Client: The target is a bacterial DUF1428 domain-containing protein: MAYYDFAVIPVRTSNLAAYRKMVKQGAAAWKRCGALEYVEAIGDGLTPGKRTSFPRSVKAKPDETVGVALLKFKNKAARNKAWKLIMKDPFMNQFDGKTMPFDGKRMFFGGFKPIGGF

The starting nanobody, numbered sequentially like the target, is: QVQLVESGGGLVQAGGSLRLSCTASGYKRTFGVMAWYRQAPGKERELVAAIFSFGFAQYADSVKGRFTISRDNTKNTVSLQMDSLKPEDTAVYYCNAFRYDTKIKKMYDFWGQGTQVTVSS

Backbone model:
């Protein structure tokens, strides 16, 4: 049964070029680590919401947009293996705190089991 | 040169707790991943736990639910809280971090000297 990780990420709009570069490097890295799919998308006209919304979920600042990411794996075992492999990958080990194009403290993510679709 | 220094090891009875700490010096940036490994006599060094700079943590199956890894990125410190310790946890524990230099395309790995953890029955 396939397994998914989903993430919601605050991305400063001035950092979008660096973020796109990171995504390209990440696509190669996650493929090396056995991911079946890797998708990143940036918000387009997201509503700010009163109680909850994509911007509120990550406490997005006025100069930020929201990224969403998807990783697909063959199964949960493949997902767990991929995360062990990525920790030693050049992609994950080239950043310092000043060169990260997003705020890791406010992002969140988790694993999901599919329940349907095509 | 980057130097990793562990502390907090020692002797403890089964069921007890210990907290390991590791601080990186000589590196003013944040590591992408910091980790704890352990090596028991006659065995290969094995990953115990790792934590990414964005807070995601991974654990070996043998320590899940008993050990908790955490980090302070501003101090380049990683800690391992070890609860419900078992004799099988007896090992030298090593702090580890990696850095990839994009200019020369070289991976650097850094290891601490190790700290002994001994769990008596």
């Amino acid at each position: 049964m396939a397994y998914y990780d989903f993430a919601v990420i605050p991305v400063r709009t001035s950092n979008l070029a660096a973020y796109r570069k990171m995504v390209k490097q990440g696509a190669a890295a996650w493929k090396r680590c056995g991911a079946l799919e890797y998708v990143e998308a940036i918000g387009d006209g997201l509503t700010p919401g009163k109680r909850t919304s994509f911007p509120r979920s990550v406490k997005a600042k006025p100069d930020e947009t929201v990224g969403v990411a998807l990783l697909k794996f063959k199964n949960k075992a493949a997902r767990n293996k991929a995360w062990k492999l990525i920790m030693k990958d050049p992609f994950m080990n080239q950043f310092d705190g000043k060169t990260m194009p997003f705020d890791g403290k406010r992002m969140f993510f988790g694993g999901f089991k599919p329940i349907g679709g095509f | 040169q980057v130097q990793l220094v562990e502390s907090g090891g020692g002797l403890v009875q089964a069921g007890g707790s210990l907290r390991l700490s590791c601080t990186a010096s000589g590196y003013k940036r944040t590591f992408g991943v910091m980790a704890w490994y352990r090596q028991a006599p006659g065995k290969e060094r094995e990953l115990v736990a790792a934590i990414f700079s964005f807070g995601f943590a991974q654990y070996a199956d043998s320590v899940k639910g008993r050990f908790t890894i955490s980090r302070d990125n501003t101090k380049n410190t990683v800690s391992l809280q070890m609860d419900s310790l078992k004799p099988e946890d007896t090992a030298v524990y090593y702090c580890n971090a990696f850095r990839y230099d994009t200019k020369i395309k070289k991976m650097y790995d850094f290891w601490g000297q190790g700290t002994q953890v001994t769990v008596s029955s």

Consultant: All structures and binding effects here are model predictions, so experiments might show something different.

Client: How does the A50D+Y100W candidate fare against the starting design?

Consultant: It is predicted to fare worse. In CDR3, Tyr100 rests against target Pro90, Asn93 and Gln94 and forms a backbone hydrogen bond with Asn93; tryptophan keeps only Pro90. In CDR2, Asp50 still meets target Met87, but puts a charge against a greasy side chain. Either mutation could be responsible.

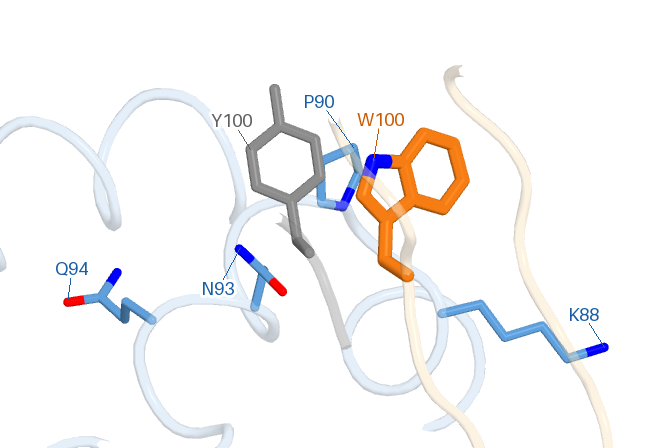
Y100W near target Pro90, Asn93 and Gln94, with the old side chain gray, the new one orange and target residues blue. Here and below, any dashes link polar atoms that lie close in one sampled model; a bond that most other predictions lack is treated as absent in the text.

Client: Does Y27F+Q58S bring about stronger binding?

Consultant: No, predicted binding weakens. Binder position 27 has no steady target contact either way. Shortening Gln58 in CDR2 removes its contact with target Trp83, and binder Tyr100 also loses its hold on target Asn93.

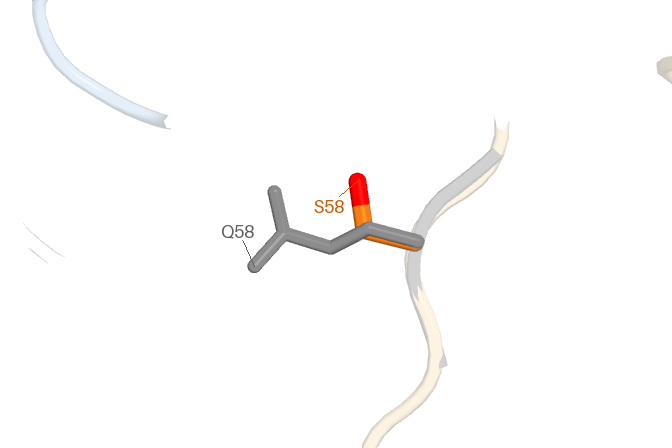
Q58S, with the old binder laid onto the new pose and no target residue close enough to draw.

Client: Does T30A+F31D compromise recognition of the target?

Consultant: Yes, predicted recognition is compromised. These CDR1 positions at most graze the target, before or after. However, binder Arg29 loses its salt bridge to target Asp96, and Tyr100 again lets go of target Asn93, so the cost may be indirect.

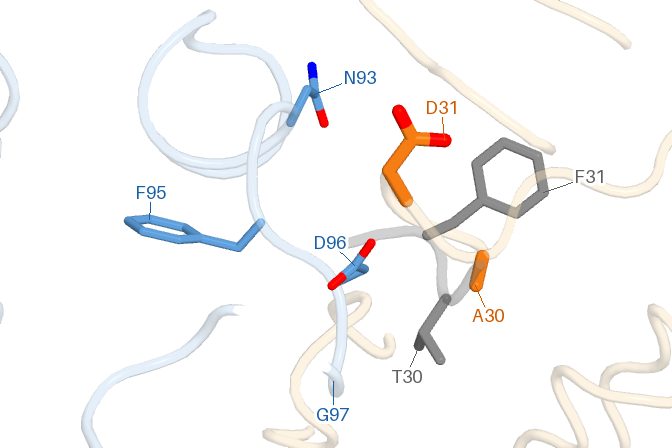
T30A+F31D near target Asn93, Phe95, Asp96 and Gly97.

Client: Might F56Y+F98R be expected to bind more poorly?

Consultant: No, it should bind better, and it becomes the incumbent, the design to beat. Tyr56 in CDR2 preserves the ring's packing on target Trp83 and Phe109 while adding a hydrogen bond to Arg79. Arg98 in CDR3 keeps contact with target Asn93, though its charge lies uncomfortably near Lys88. Binder Val33 also gains a backbone hydrogen bond to target Asn93. The credit belongs to the pair.

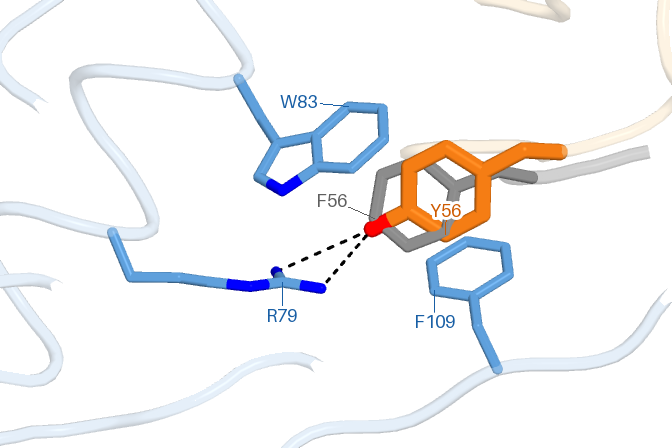
F56Y beside target Arg79, Trp83 and Phe109.

Client: How does F52Y+Y100R compare with the incumbent?

Consultant: It is predicted to fare far worse, with no reliable binding arrangement. In CDR2, Phe52 occupies a hydrophobic patch of target Trp83, Ile86, Met87 and Met92. A hydroxyl may be unwelcome there, but the candidate also gives up the well-placed ring of binder Tyr100.

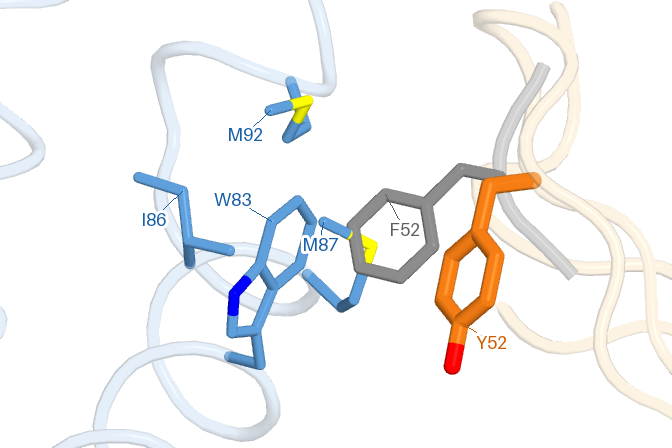
F52Y with target Trp83, Ile86, Met87 and Met92.

Client: Does Y56E strengthen binding?

Consultant: No, predicted binding weakens greatly, and the placement becomes uncertain. Glutamate might seem a good partner for target Arg79, but it replaces a ring lying against Trp83 and Phe109. That aromatic surface probably accommodates a charge poorly.

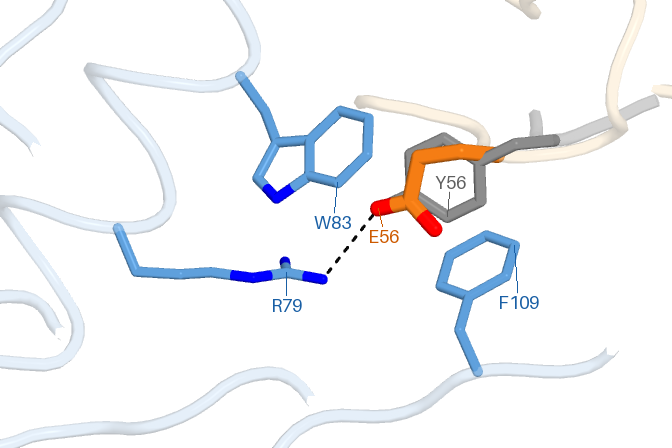
Y56E with target Arg79, Trp83 and Phe109.

Client: Does F52M+Y100Q compromise recognition?

Consultant: Yes, severely, according to the prediction. The binder loses one ring from the patch around target Met87 and another from beside Pro90. With no trustworthy complex, their contributions cannot be separated.

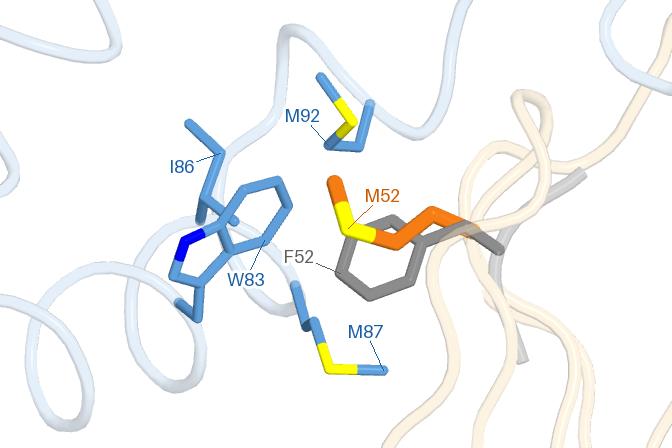
F52M with target Trp83, Ile86, Met87 and Met92.

Client: Might F52I+S53Y bind more poorly?

Consultant: No, binding should be similar, so the incumbent stays. Ile52 retains target Trp83, Met87 and Met92, losing Ile86. Next door, Tyr53 leans on target Met100, which serine only brushes. Gains and losses may cancel, but binder position 52 apparently need not be aromatic.

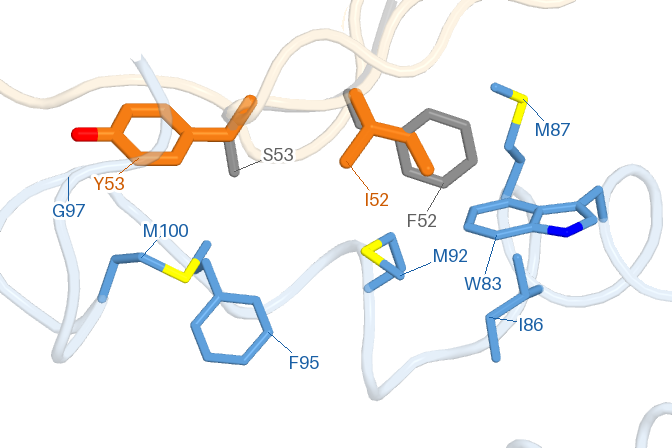
F52I+S53Y with target residues including Trp83, Met87, Met92 and Met100.

Client: How does F52M+R99Y fare?

Consultant: Far worse, as modelled. Met52 reaches the same three target residues as isoleucine. In CDR3, Arg99 hydrogen-bonds to the target backbone at Gln94 and Phe95 and forms a salt bridge with Asp96; tyrosine makes none of these bonds. Binder Phe54 also leaves target Trp83.

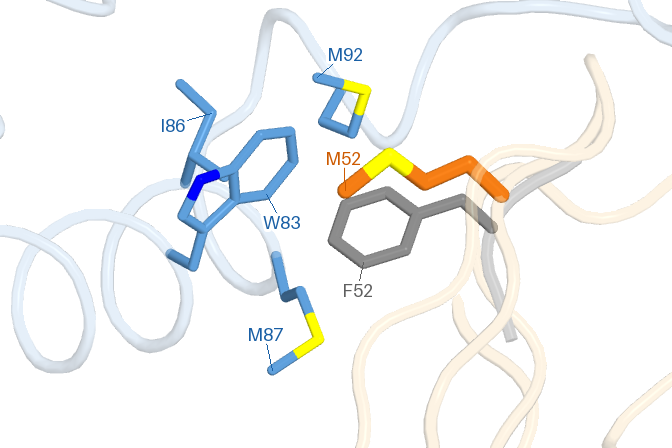
F52M beside target Trp83, Ile86, Met87 and Met92.

Client: Does G32E+S53E give stronger binding?

Consultant: No, predicted binding is much weaker, without a dependable structure. Gly32 in CDR1 lightly touches target Met92 and Asn93, and binder Ser53 lies by target Met100. Two glutamates could crowd this region and repel nearby target Asp96.

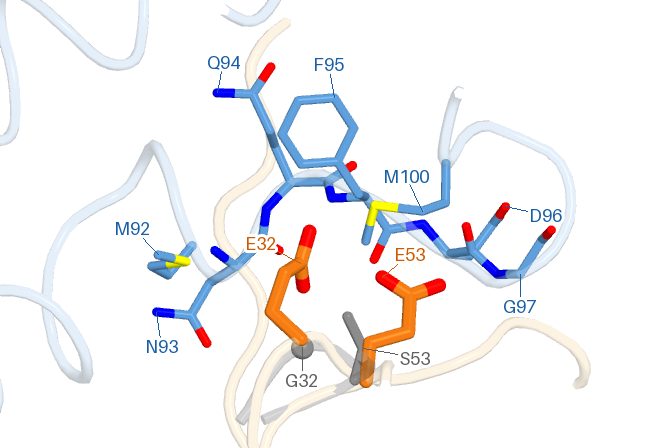
G32E+S53E laid onto the earlier design's pose, near target Met92, Asn93, Asp96 and Met100.

Client: Does R99Y alone compromise recognition?

Consultant: Yes, predicted recognition suffers. Arginine's bonds to target Gln94, Phe95 and Asp96 give way to a glancing touch on Asn93, and binder Val33 loses its backbone hydrogen bond. The drop is smaller than with F52M+R99Y, suggesting that Met52 adds a cost of its own.

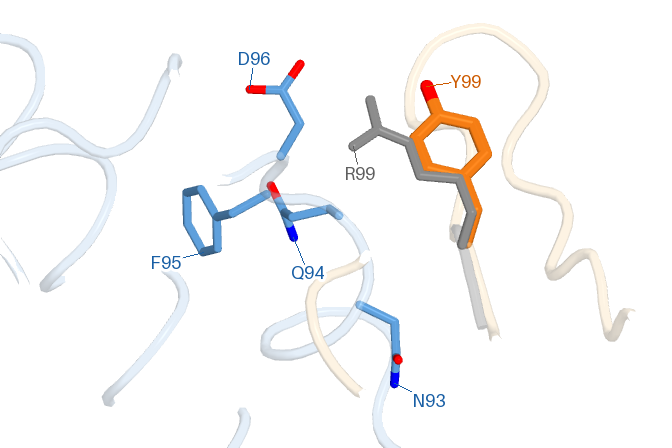
R99Y near target Asn93, Gln94, Phe95 and Asp96.

Client: Might G32L be expected to bind more poorly?

Consultant: Yes, far poorer binding is expected, and no convincing complex emerges. Both replacements of binder Gly32, charged and hydrophobic, appear in much weaker candidates. There may be no room for a large side chain beside target Met92 and Asn93, or the loop may need glycine's flexibility.

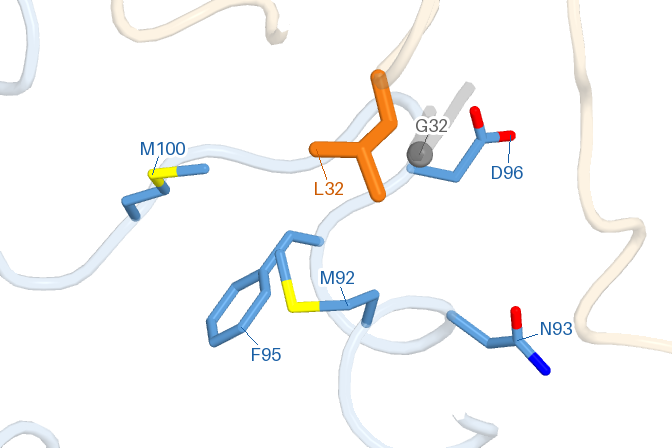
G32L with target residues including Met92, Asn93 and Phe95.

Client: How does S53N+Y56Q fare against the incumbent?

Consultant: About equally in the prediction, so neither is kept. Asn53 adds a hydrogen bond to the backbone of target Phe95 and contacts Asp96. Gln56 gives up target Arg79 and Trp83, but keeps Phe109 and bonds to the Gly104 backbone. In this pairing, a neutral amide can stand in for the ring.

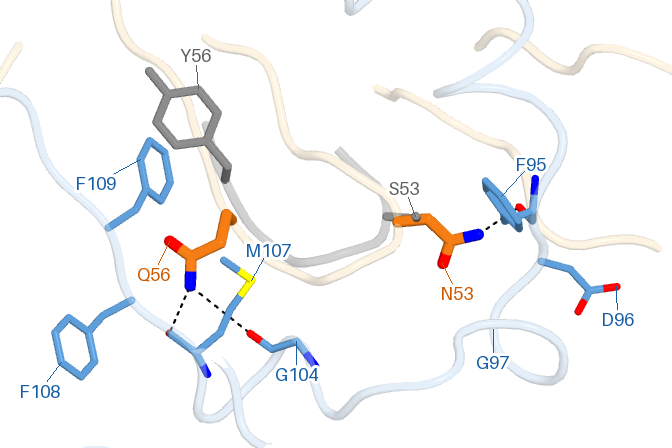
S53N+Y56Q with target residues including Phe95, Asp96, Gly104 and Phe109.

Client: Does F52P+R99K bring about stronger binding?

Consultant: Yes, stronger binding is predicted, making this the new incumbent. Pro52 keeps target Met87 and Met92 but releases Trp83 and Ile86. Lys99 retains only the hydrogen bond to target Gln94. Meanwhile, binder Val33 gains packing on target Met92 and Asn93. Compact proline may let the surfaces settle differently, though neither mutation is isolated.

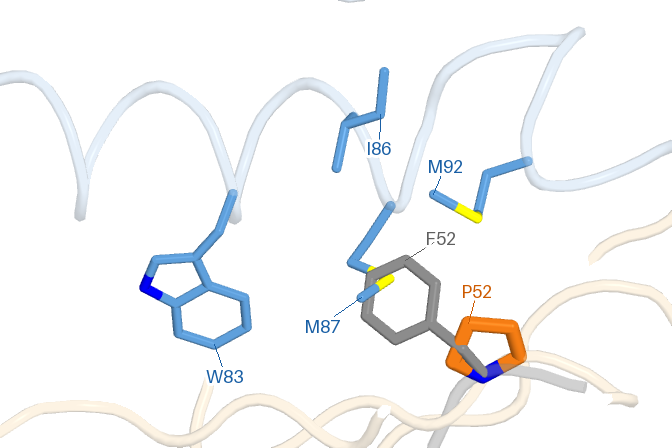
F52P with target Trp83, Ile86, Met87 and Met92.

Client: Does S53I+Q58D compromise recognition?

Consultant: No, predicted recognition is about unchanged, and the incumbent stands. Binder Ser53 now hydrogen-bonds to the target backbone at Phe95 and Gly97; isoleucine exchanges that for packing on Phe95 and Met100. Asp58 trades glutamine's hydrogen bond to target Arg79 and its Trp83 contact for a salt bridge with Lys84.

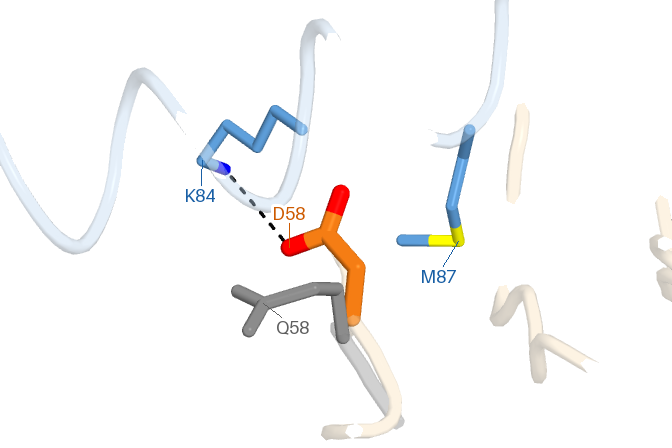
Q58D beside target Lys84 and Met87, with the old binder laid onto the new pose.

Client: Might S53I alone bind more poorly?

Consultant: Yes, poorer binding is expected. Isoleucine touches target Phe95, Asp96 and Met100, but cannot replace the serine hydroxyl's hydrogen bonds, which probably matter in this incumbent. The comparison suggests that Q58D offsets the loss in the preceding pair.

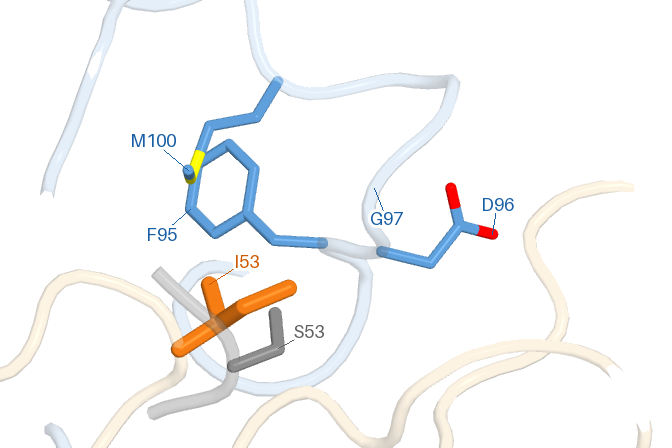
S53I near target Phe95, Asp96, Gly97 and Met100.

Client: How does Y56R+T102M fare?

Consultant: It is predicted to fare far worse. Arg56 still lies on target Phe109, and Met102 in CDR3 makes fuller contact with target Gln94 than threonine does. Binder Gln58 loses its hydrogen bond to target Arg79, which hardly explains so large a drop. As with glutamate, a charge at binder position 56 is a plausible culprit.

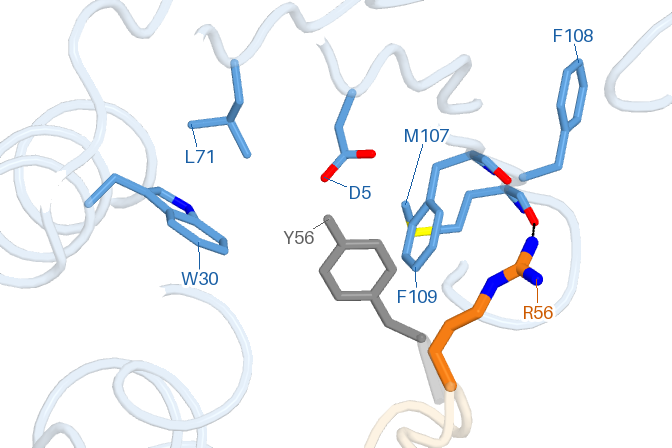
Y56R with target residues including Asp5, Trp30 and Phe109.

Client: Does K99H strengthen binding?

Consultant: Yes, predicted binding is stronger, and this candidate becomes the incumbent. Histidine loses lysine's hydrogen bond to target Gln94 and only skims Asn93, so the contacts do not explain the gain. It also cautions against blaming the R99Y result on lost bonds alone.

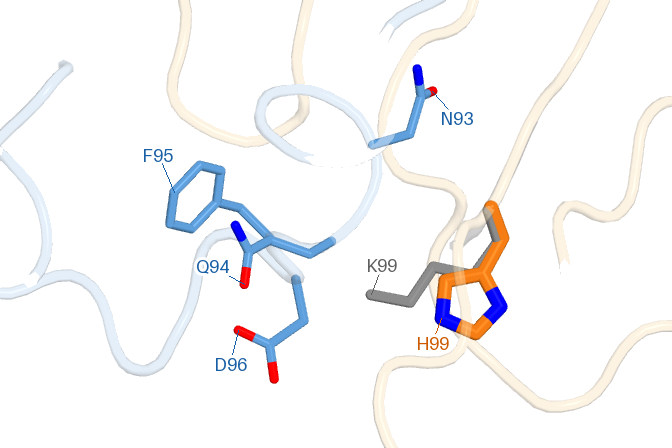
K99H near target Asn93, Gln94, Phe95 and Asp96.

Client: Does F31Q+M107N compromise recognition?

Consultant: Yes, predicted recognition is compromised, so neither is kept. Binder position 31 just brushes target Phe95 either way. In CDR3, binder Met107 packs against target Pro90 and Asn93, whereas the shorter, polar asparagine scarcely reaches Pro90. That lost packing is the likelier cause.

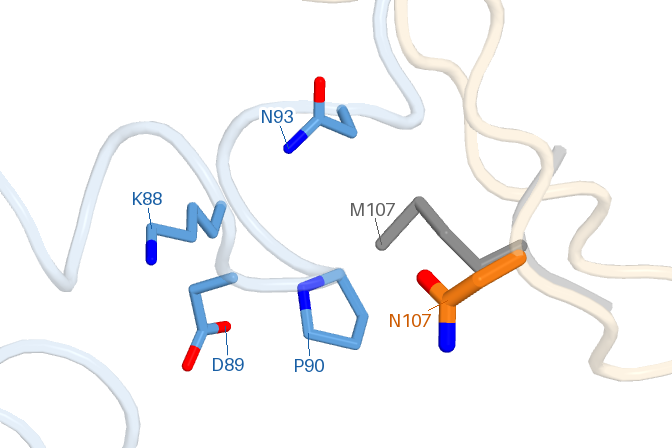
M107N near target Lys88, Asp89, Pro90 and Asn93.

Client: Which design is best overall?

Consultant: The K99H incumbent, which carries F52P+F56Y+F98R+R99H relative to the start. It is predicted to bind far better, with a confidently modelled interface. Its sequence is: QVQLVESGGGLVQAGGSLRLSCTASGYKRTFGVMAWYRQAPGKERELVAAIPSFGYAQYADSVKGRFTISRDNTKNTVSLQMDSLKPEDTAVYYCNARHYDTKIKKMYDFWGQGTQVTVSS

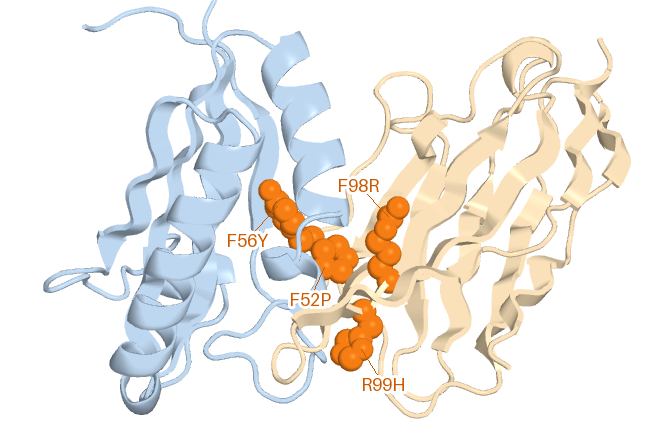
The whole final complex, with the target pale blue, the binder pale orange and side chains that differ from the start as orange spheres.

Client: What does this target want from a binder?

Consultant: The predictions favor nonpolar cover for target Met87 and Met92, supplied by binder Val33, Ala50 and a compact Pro52, with rings alongside. Binder Phe54 meets target Met92, Phe95, Met100 and Phe102, while Tyr56 meets target Trp30, Met87, Met92 and Phe109. In CDR3, they favor Tyr100 and Met107 against target Pro90 and Asn93. Histidine is preferred at binder position 99, for unclear reasons, and Arg98 is supported only together with Tyr56.

Around that core, they favor well-placed polar groups: binder Ser53 bonding to the target backbone at Phe95 and Gly97, and Gln58 bonding to target Arg79, or perhaps Asp58 pairing with target Lys84.

They argue against large side chains at binder position 32, tyrosine at 99 and isoleucine alone at 53. Charge at 56 looks risky, as do methionine at 52 and replacing Tyr100, although the last two appear only alongside other mutations.